Interviewer: What surface does this minibinder cover on its target, the endodeoxyribonuclease NucC from Escherichia coli?

Designer: A mostly helical patch, where helices from near the two ends of the chain lie together. Aromatic and aliphatic side chains sit there among polar and charged ones. All the structures and binding effects discussed here are computed predictions, not laboratory measurements.

Interviewer: The target sequence is: MSDWSLSQLFASLHEDIQLRLGTARKAFQHPGAKGDASEGVWIEMLDTYLPKRYQAANAFVVDSLGNFSDQIDVVVFDRQYSPFIFKFNEQIIVPAESVYAVFEAKQSASADLVAYAQRKVASVRRLHRTSLPIPHAGGTYPAKPLIPILGGLLTFESDWSPALGMSFDKALNGDLSDGRLDMGCVASHGHFYFNNIDSKFNFEHGNKPATAFLFRLIAQLQFSGTVPMIDIDAYGKWLAN

The starting binder, 63 residues long, is: NSLDEEELWYANFVAAYLLDKGNDRLGYDELRDKLREVYPDLTEEQAEEAIRGGREIYEEFFR

A model of the two together, with the target as the first chain:
């Protein structure tokens, strides 16, 4: 029986995502509403549609040297292989080795918000990450390479006209190293991603921006592989004395 | 060995991503071989399904 296609199933998924985002936009635009509602919608969407080995949350990131990132609106981290997540004063704190992606979530994109997001992403990428050799019956496998941490920006709107044009591109090019925003969504207009081959940002103006962004994120996460074996003892020295 | 149901579902997105990276110039055999770098247990039947679904996703969302 082949009366369903993947296109029809994905269209249904798209409608559900757009309904959820649309509800959040209306709530965010309510007089007196606080702007932090936007990150909650993105976290819910990611937790719903990413593979279960991932989790999305507002969190800080920590390394084994005792350094912390800024507070990150949306951290995508490993649930399957990560040995621990800290909770302190209702804040989630994740080890840097467990992080797959970090995003800032804002209502509207602007030059200031892109620069802000770049600084937040950089605060995570600069953290130290450990990777131990992997034991097996015949000896050890070499330590896994560190996965690249994806950085990005999640918004509903854009302050620019055109919404996804040269001004946005100029802002994204403001940091092509530790603060690079590898991908992002502007849910009313489209999404963007960085192409490592030509070192350029691409803007896609499709009619299903959040869905296209989600699919690209899923594919990139699957392509990146899994987190390394964390050096738990490097973290354990914090408990000494 | 073969992929489980969840892995098969997400293999469609990986195939679409590979098509996007290659500007849809990749043929079936090259796509299958690249998918097997991510999913070593991918069978021929699973590769056919994943690539067909990946082309649908690519045409609908990435192109």
């Amino acid at each position: 029986m082949s009366d369903w296609s993947l296109s029809q199933l994905f269209a249904s998924l798209h409608e559900d995502i757009q309904l959820r985002l649309g509800t959040a936009r209306k709530a965010f635009q309510h007089p007196g509403a606080k702007g932090d509602a936007s990150e909650g919608v993105w976290i819910e969407m990611l937790d719903t549609y990413l593979p279960k080995r991932y989790q999305a949350a507002n969190a800080f990131v920590v390394d084994s040297l005792g350094n912390f990132s800024d507070q990150i609106d949306v951290v995508v981290f490993d649930r399957q292989y990560s040995p621990f997540i800290f909770k302190f004063n209702e804040q989630i704190i994740v080890p840097a080795e467990s992080v797959y992606a970090v995003f800032e979530a804002k209502q509207s994109a602007s030059a200031d918000l892109v620069a802000y997001a770049q600084r937040k992403v950089a605060s995570v990428r600069r953290l130290h990450r450990t990777s131990l050799p992997i034991p097996h019956a015949g000896g050890t496998y070499p330590a896994k390479p560190l996965i690249p941490i994806l950085g990005g920006l999640l918004t509903f709107e854009s302050d620019w006209s055109p919404a996804l044009g040269m001004s946005f591109d100029k802002a994204l090019n403001g940091d092509l190293s530790d603060g690079r925003l590898d991908m992002g969504c502007v849910a009313s207009h489209g999404h963007f991603y960085f192409n490592n081959i030509d070192s350029k940002f691409n803007f896609e103006h499709g009619n299903k921006p959040a869905t296209a962004f989600l699919f690209r994120l899923i594919a990139q996460l699957q392509f990146s592989g899994t987190v390394p074996m964390i050096d738990i003892d490097a973290y354990g020295k914090w408990l000494a004395n | 060995n073969s992929l489980d149901e969840e892995e098969l579902w997400y293999a469609n997105f990986v195939a679409a991503y590979l098509l996007d990276k290659g500007n849809d110039r990749l043929g079936y055999d090259e796509l299958r071989d690249k998918l097997r770098e991510v999913y070593p247990d991918l069978t021929e039947e699973q590769a056919e399904e994943a690539i067909r679904g990946g082309r649908e996703i690519y045409e609908e969302f990435f192109r």

What does E5->R, in the binder's first helix, do?

Designer: It is predicted to leave binding about the same. The starting design has no reliable placement on the target, and reversing this charge does not supply one, so the substitution is dropped.

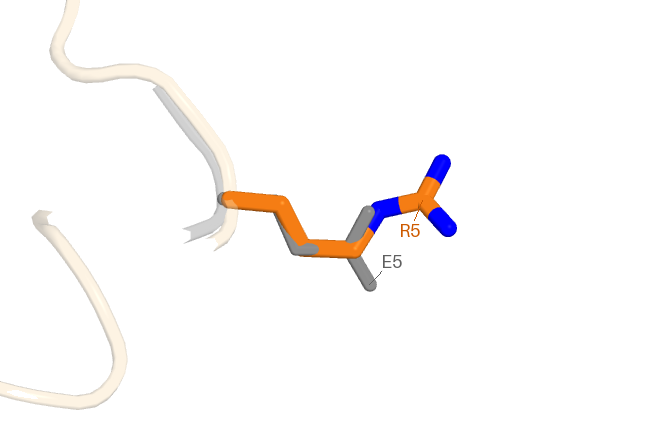
Binder substitution E5->R, with the old side chain gray and the new one orange; target residues, blue in close-ups, are too distant to appear here. Here and below, any dashes link polar atoms that lie close in one sampled model; only those that persist from model to model count as bonds in the text.

Interviewer: What about V14->T in the first helix with Y39->F in a loop?

Designer: Predicted binding stays equally poor. One substitution adds a hydroxyl and the other removes one, but the binder still finds no definite position, leaving no contacts to interpret. The starting design stays.

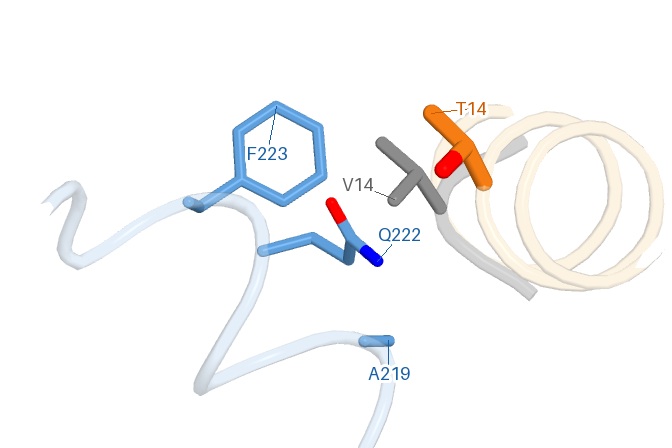
Binder substitution V14->T, with target residues A219, Q222 and F223.

Interviewer: And Y17->E with K21->Q, both in the first helix?

Designer: This mutant is predicted to improve binding, and it becomes the best design so far. The binder now has a defined pose, in which E17 forms a salt bridge with target R216, hydrogen bonds to target Q220 and rests against target A219. Binder Q21 only grazes target I197 and Q220. The carboxylate looks like a useful anchor, though the two substitutions cannot be credited separately.

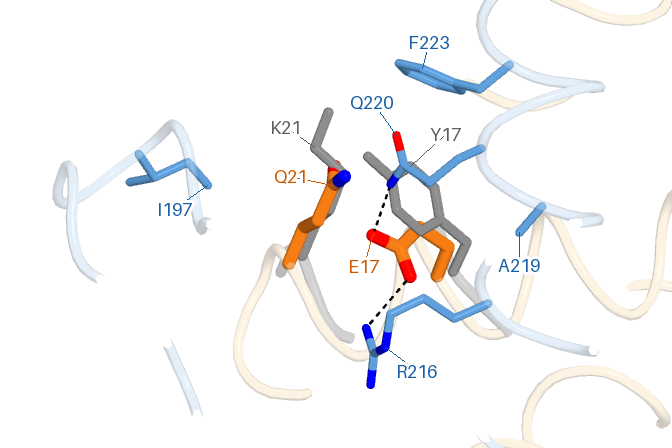
Binder substitutions Y17->E and K21->Q, with target residues I197, R216, A219, Q220 and F223.

Interviewer: On that background, how does D20->V in the first helix fare with E60->Q and F62->L in the third?

Designer: The predicted effect is strongly positive, and all three are kept. Binder D20 has a hydrogen bond to target Y193 and a salt bridge with target R216, whereas V20 hardly reaches either. Position 60 trades a salt bridge with target K208 for hydrogen bonds to target S7, including its backbone. Position 62 stays against target R216 but shifts from target F215 to A212. Elsewhere, binder W9 gains contact with target L9, while binder F13, E56 and F61 lose some contacts. Salt bridges evidently can be expendable, but which substitution drives the gain is unresolved.

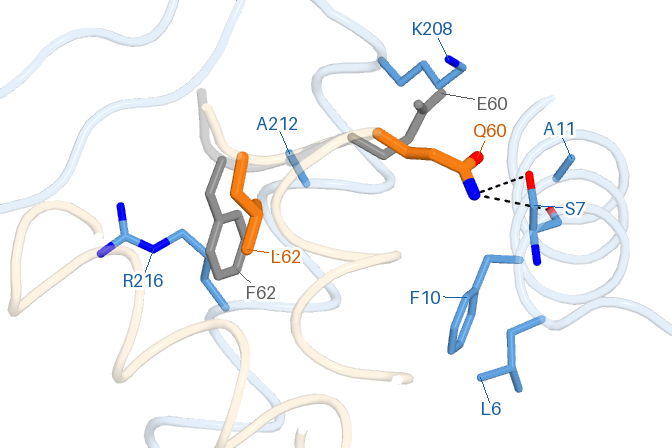
Binder substitutions F62->L and E60->Q, with target residues including S7, K208, A212 and R216.

Interviewer: What happens with E56->V in the third helix?

Designer: It is predicted to improve binding and is carried forward. The glutamate lies against target S7 and F10, while the valine meets target D3, L6 and S7. Binder Q60 also settles against target S7, though it loses its hydrogen bond to that backbone. A compact nonpolar side chain plausibly suits target L6 while avoiding a negative charge near target D3.

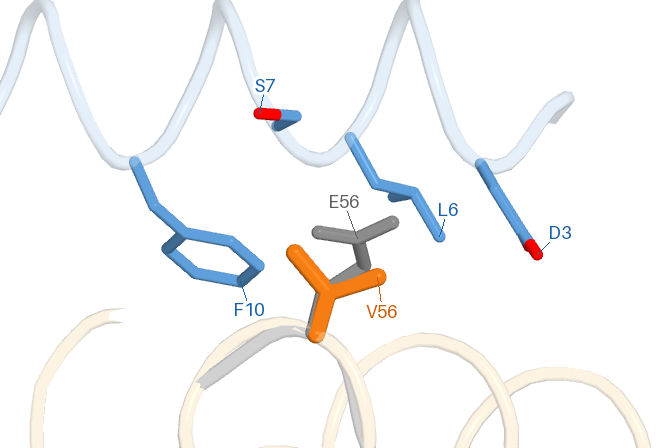
Binder substitution E56->V, with target residues D3, L6, S7 and F10.

Interviewer: How about F13->M in the first helix?

Designer: The predicted effect is negative, so F13 stays. Its ring touches target F10, F215 and I218, and methionine loses F10. Binder V20, Q60 and F61 pick up contacts, apparently without compensating. A broad, rigid ring probably spans this hydrophobic patch better than a flexible chain.

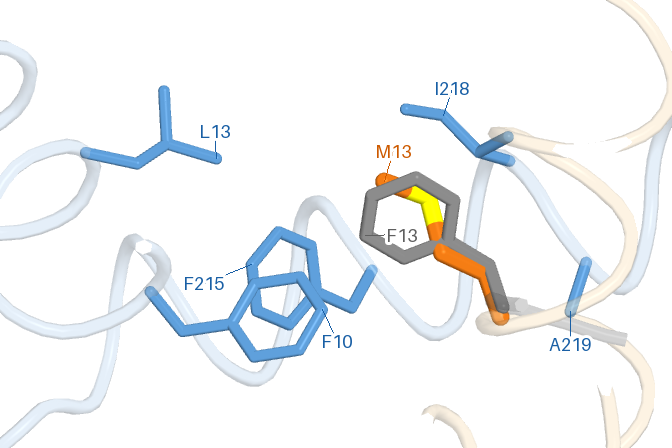
Binder substitution F13->M, with target residues F10, L13, F215, I218 and A219.

Interviewer: Suppose E5->R and W9->F in the first helix come with V56->E.

Designer: That mutant is predicted to impair binding and is set aside. Position 5 makes no lasting target contact either way, and F9 touches target L9 and F10 just as W9 does. Binder E56 hydrogen bonds to the backbone of target S7 but gives up target D3 and L6, and binder Y10 loses target I218. The result fits the earlier preference for valine at 56, although the other substitutions may contribute.

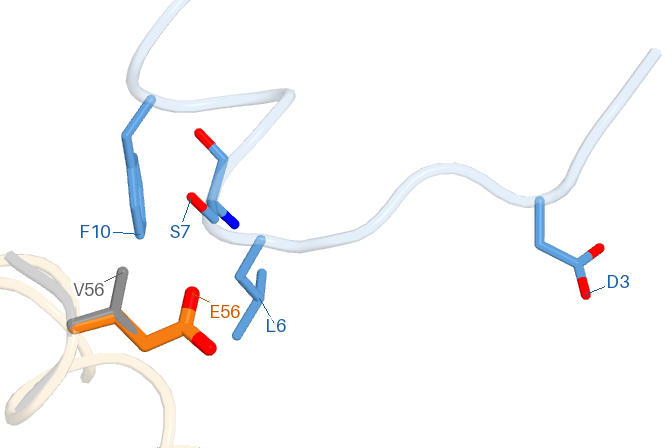
Binder substitution V56->E, with target residues D3, L6, S7 and F10.

Interviewer: And F13->I, V20->Y and V56->E together?

Designer: Their predicted effect is negative, and none is kept. Isoleucine at 13 misses target F10, as methionine does, and E56 retains only a hydrogen bond to the backbone of target S7. Binder Y20 hydrogen bonds to target Y193 and E204 and leans on target R216. Other first-helix contacts rearrange, with binder E17 losing its bond to target Q220. The losses may outweigh whatever tyrosine offers, but its own effect is unknown.

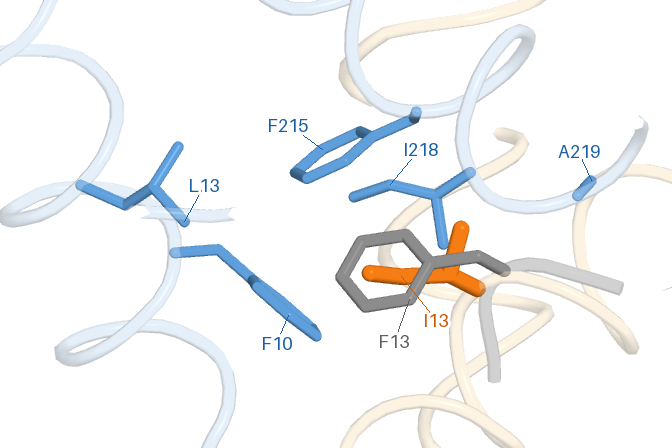
Binder substitution F13->I, with target residues F10, L13, F215, I218 and A219.

Interviewer: What does N12->A in the first helix do?

Designer: Alanine is predicted to impair binding, so N12 remains. The asparagine rests against target F10, which the shorter side chain no longer steadily reaches. Neighboring binder F13 loses that ring too, although binder V20 gains target Y193. This suggests that N12 both covers target F10 and helps keep binder F13 seated on it.

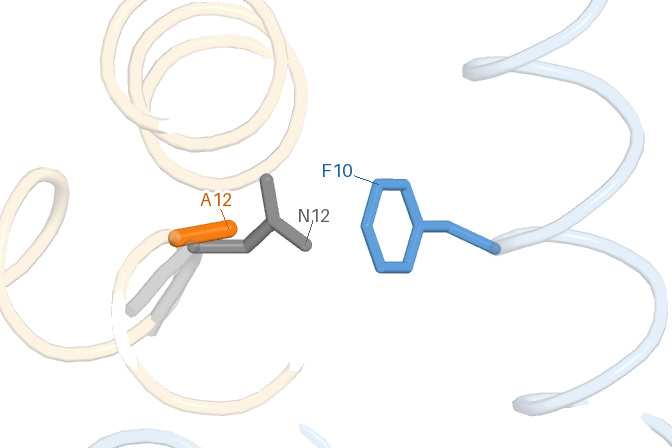
Binder substitution N12->A, with target residue F10.

Interviewer: What about W9->M with R52->L and Q60->W, the latter pair in the third helix?

Designer: The predicted effect is strongly negative, and the mutant is discarded. In the best design so far, W9 lies against target L9 and F10, R52 against target D3 and L6, and Q60 hydrogen bonds to target S7. With all three replaced, the binder has no dependable pose. Its hold on the target's N-terminal helix may be disrupted, but no single substitution can be blamed.

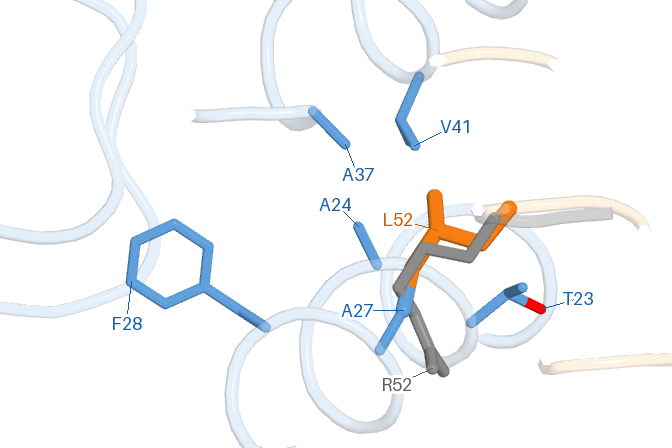
Binder substitution R52->L, with the old binder laid onto the new pose near target residues T23, A24, A27, F28, A37 and V41.

Interviewer: And W9->F with R52->E?

Designer: Predicted binding is essentially unchanged, and neither is adopted. Binder F9 keeps target F10 but loses L9, while E52 keeps target L6 but loses D3. Binder Q60 leaves target S7, and binder F61 and R63 gain backbone hydrogen bonds to target N207. Those gains may offset the losses. Neither tryptophan at 9 nor a positive charge at 52 seems indispensable.

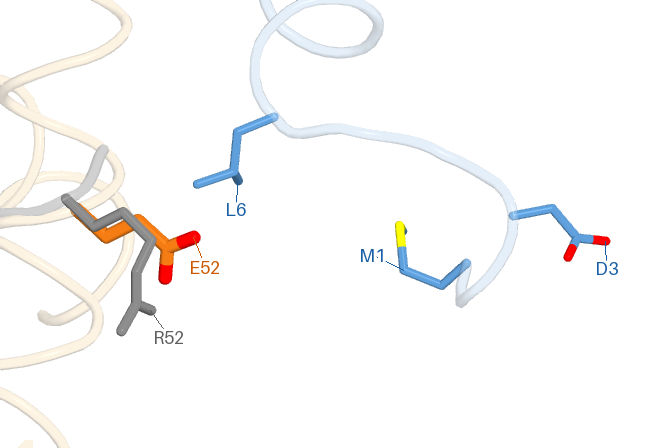
Binder substitution R52->E, with target residues M1, D3 and L6.

Interviewer: How does F61->I in the third helix fare?

Designer: The predicted effect is about neutral, so F61 stays. Isoleucine keeps target K208, T211 and F215, loses F10 and H14, and adds A212. New hydrogen bonds link binder E49 to target M1 and binder Q60 to target S7 and K208. A smaller hydrophobic residue seems tolerable here, perhaps because the helix adjusts.

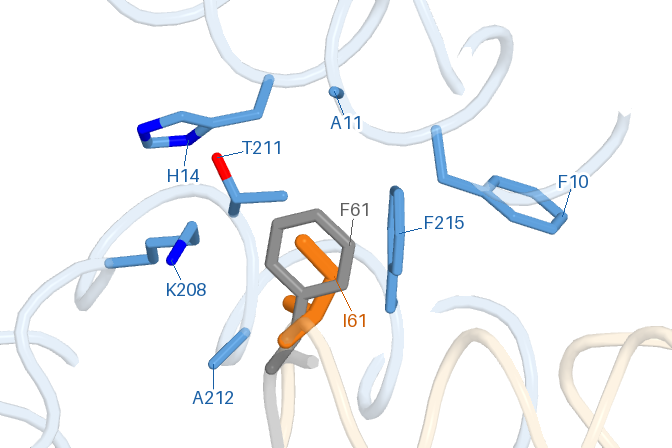
Binder substitution F61->I, with target residues including F10, H14, K208, T211, A212 and F215.

Interviewer: What comes of V20->D with R52->K?

Designer: This pair is predicted to impair binding severely and is rejected. Binder D20 recovers its hydrogen bond to target Y193 and salt bridge with target R216, but sits near the like charge of target E204. Binder K52 only brushes target D3 and L6, which arginine lies against. Repulsion at 20 and looser packing at 52 could both matter. Aspartate is suspect because its removal also accompanies the earlier large gain, though neither mutant isolates it.

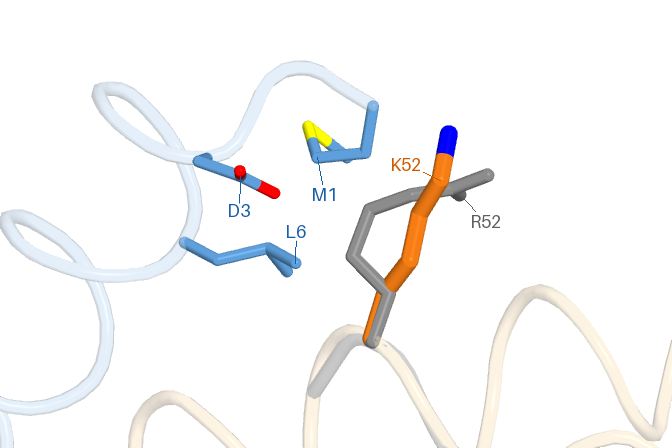
Binder substitution R52->K, with target residues M1, D3 and L6.

Interviewer: And E17->D with V56->M?

Designer: Together they have a negative predicted effect, so both are dropped. Binder D17 keeps the glutamate's contacts with target R216, A219, Q220 and F223, and M56 adds target F10 to the valine's partners. Binder Y10 and V20 gain contacts, while Q60 sits less snugly against target S7. These contacts do not explain the decline.

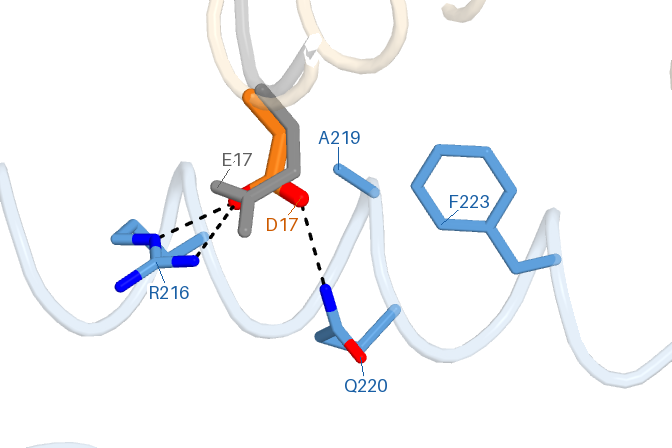
Binder substitution E17->D, with target residues R216, A219, Q220 and F223.

Interviewer: Which design is best overall?

Designer: The one carrying Y17->E, K21->Q, D20->V, E60->Q, F62->L and E56->V. It is predicted to bind far better than the start, with moderate confidence in the modelled interface. Its sequence is: NSLDEEELWYANFVAAELLVQGNDRLGYDELRDKLREVYPDLTEEQAEEAIRGGRVIYEQFLR

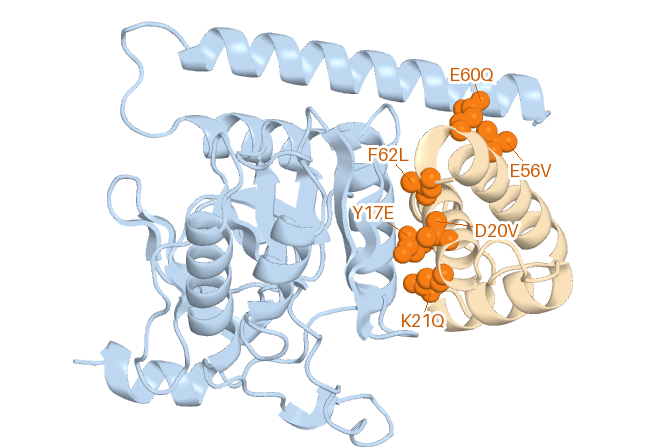
The whole final complex, with the target pale blue, the binder pale orange and side chains that differ from the start as orange spheres.

Interviewer: So what does this target want from a binder?

Designer: The predictions favor a hydrophobic center built from the binder's first and third helices. Binder F13, I57 and F61 cover target F10 and F215, with W9 and N12 also against F10. Single substitutions support phenylalanine at 13 and asparagine over alanine at 12, whereas 61 accepts isoleucine. Binder Y10, V14, L18, V38 and Y39 extend the interface around target Q222 and F223, though their individual importance is unsettled.

Around that center, the predictions favor a small nonpolar valine at 56. On the less certain evidence of combined substitutions, they also favor glutamate at 17 facing target R216 and Q220, valine at 20, glutamine at 60 for target S7, and leucine at 62. They argue against glutamate at 56, probably against aspartate at 20, and against trading away the coverage that positions 12 and 13 give target F10.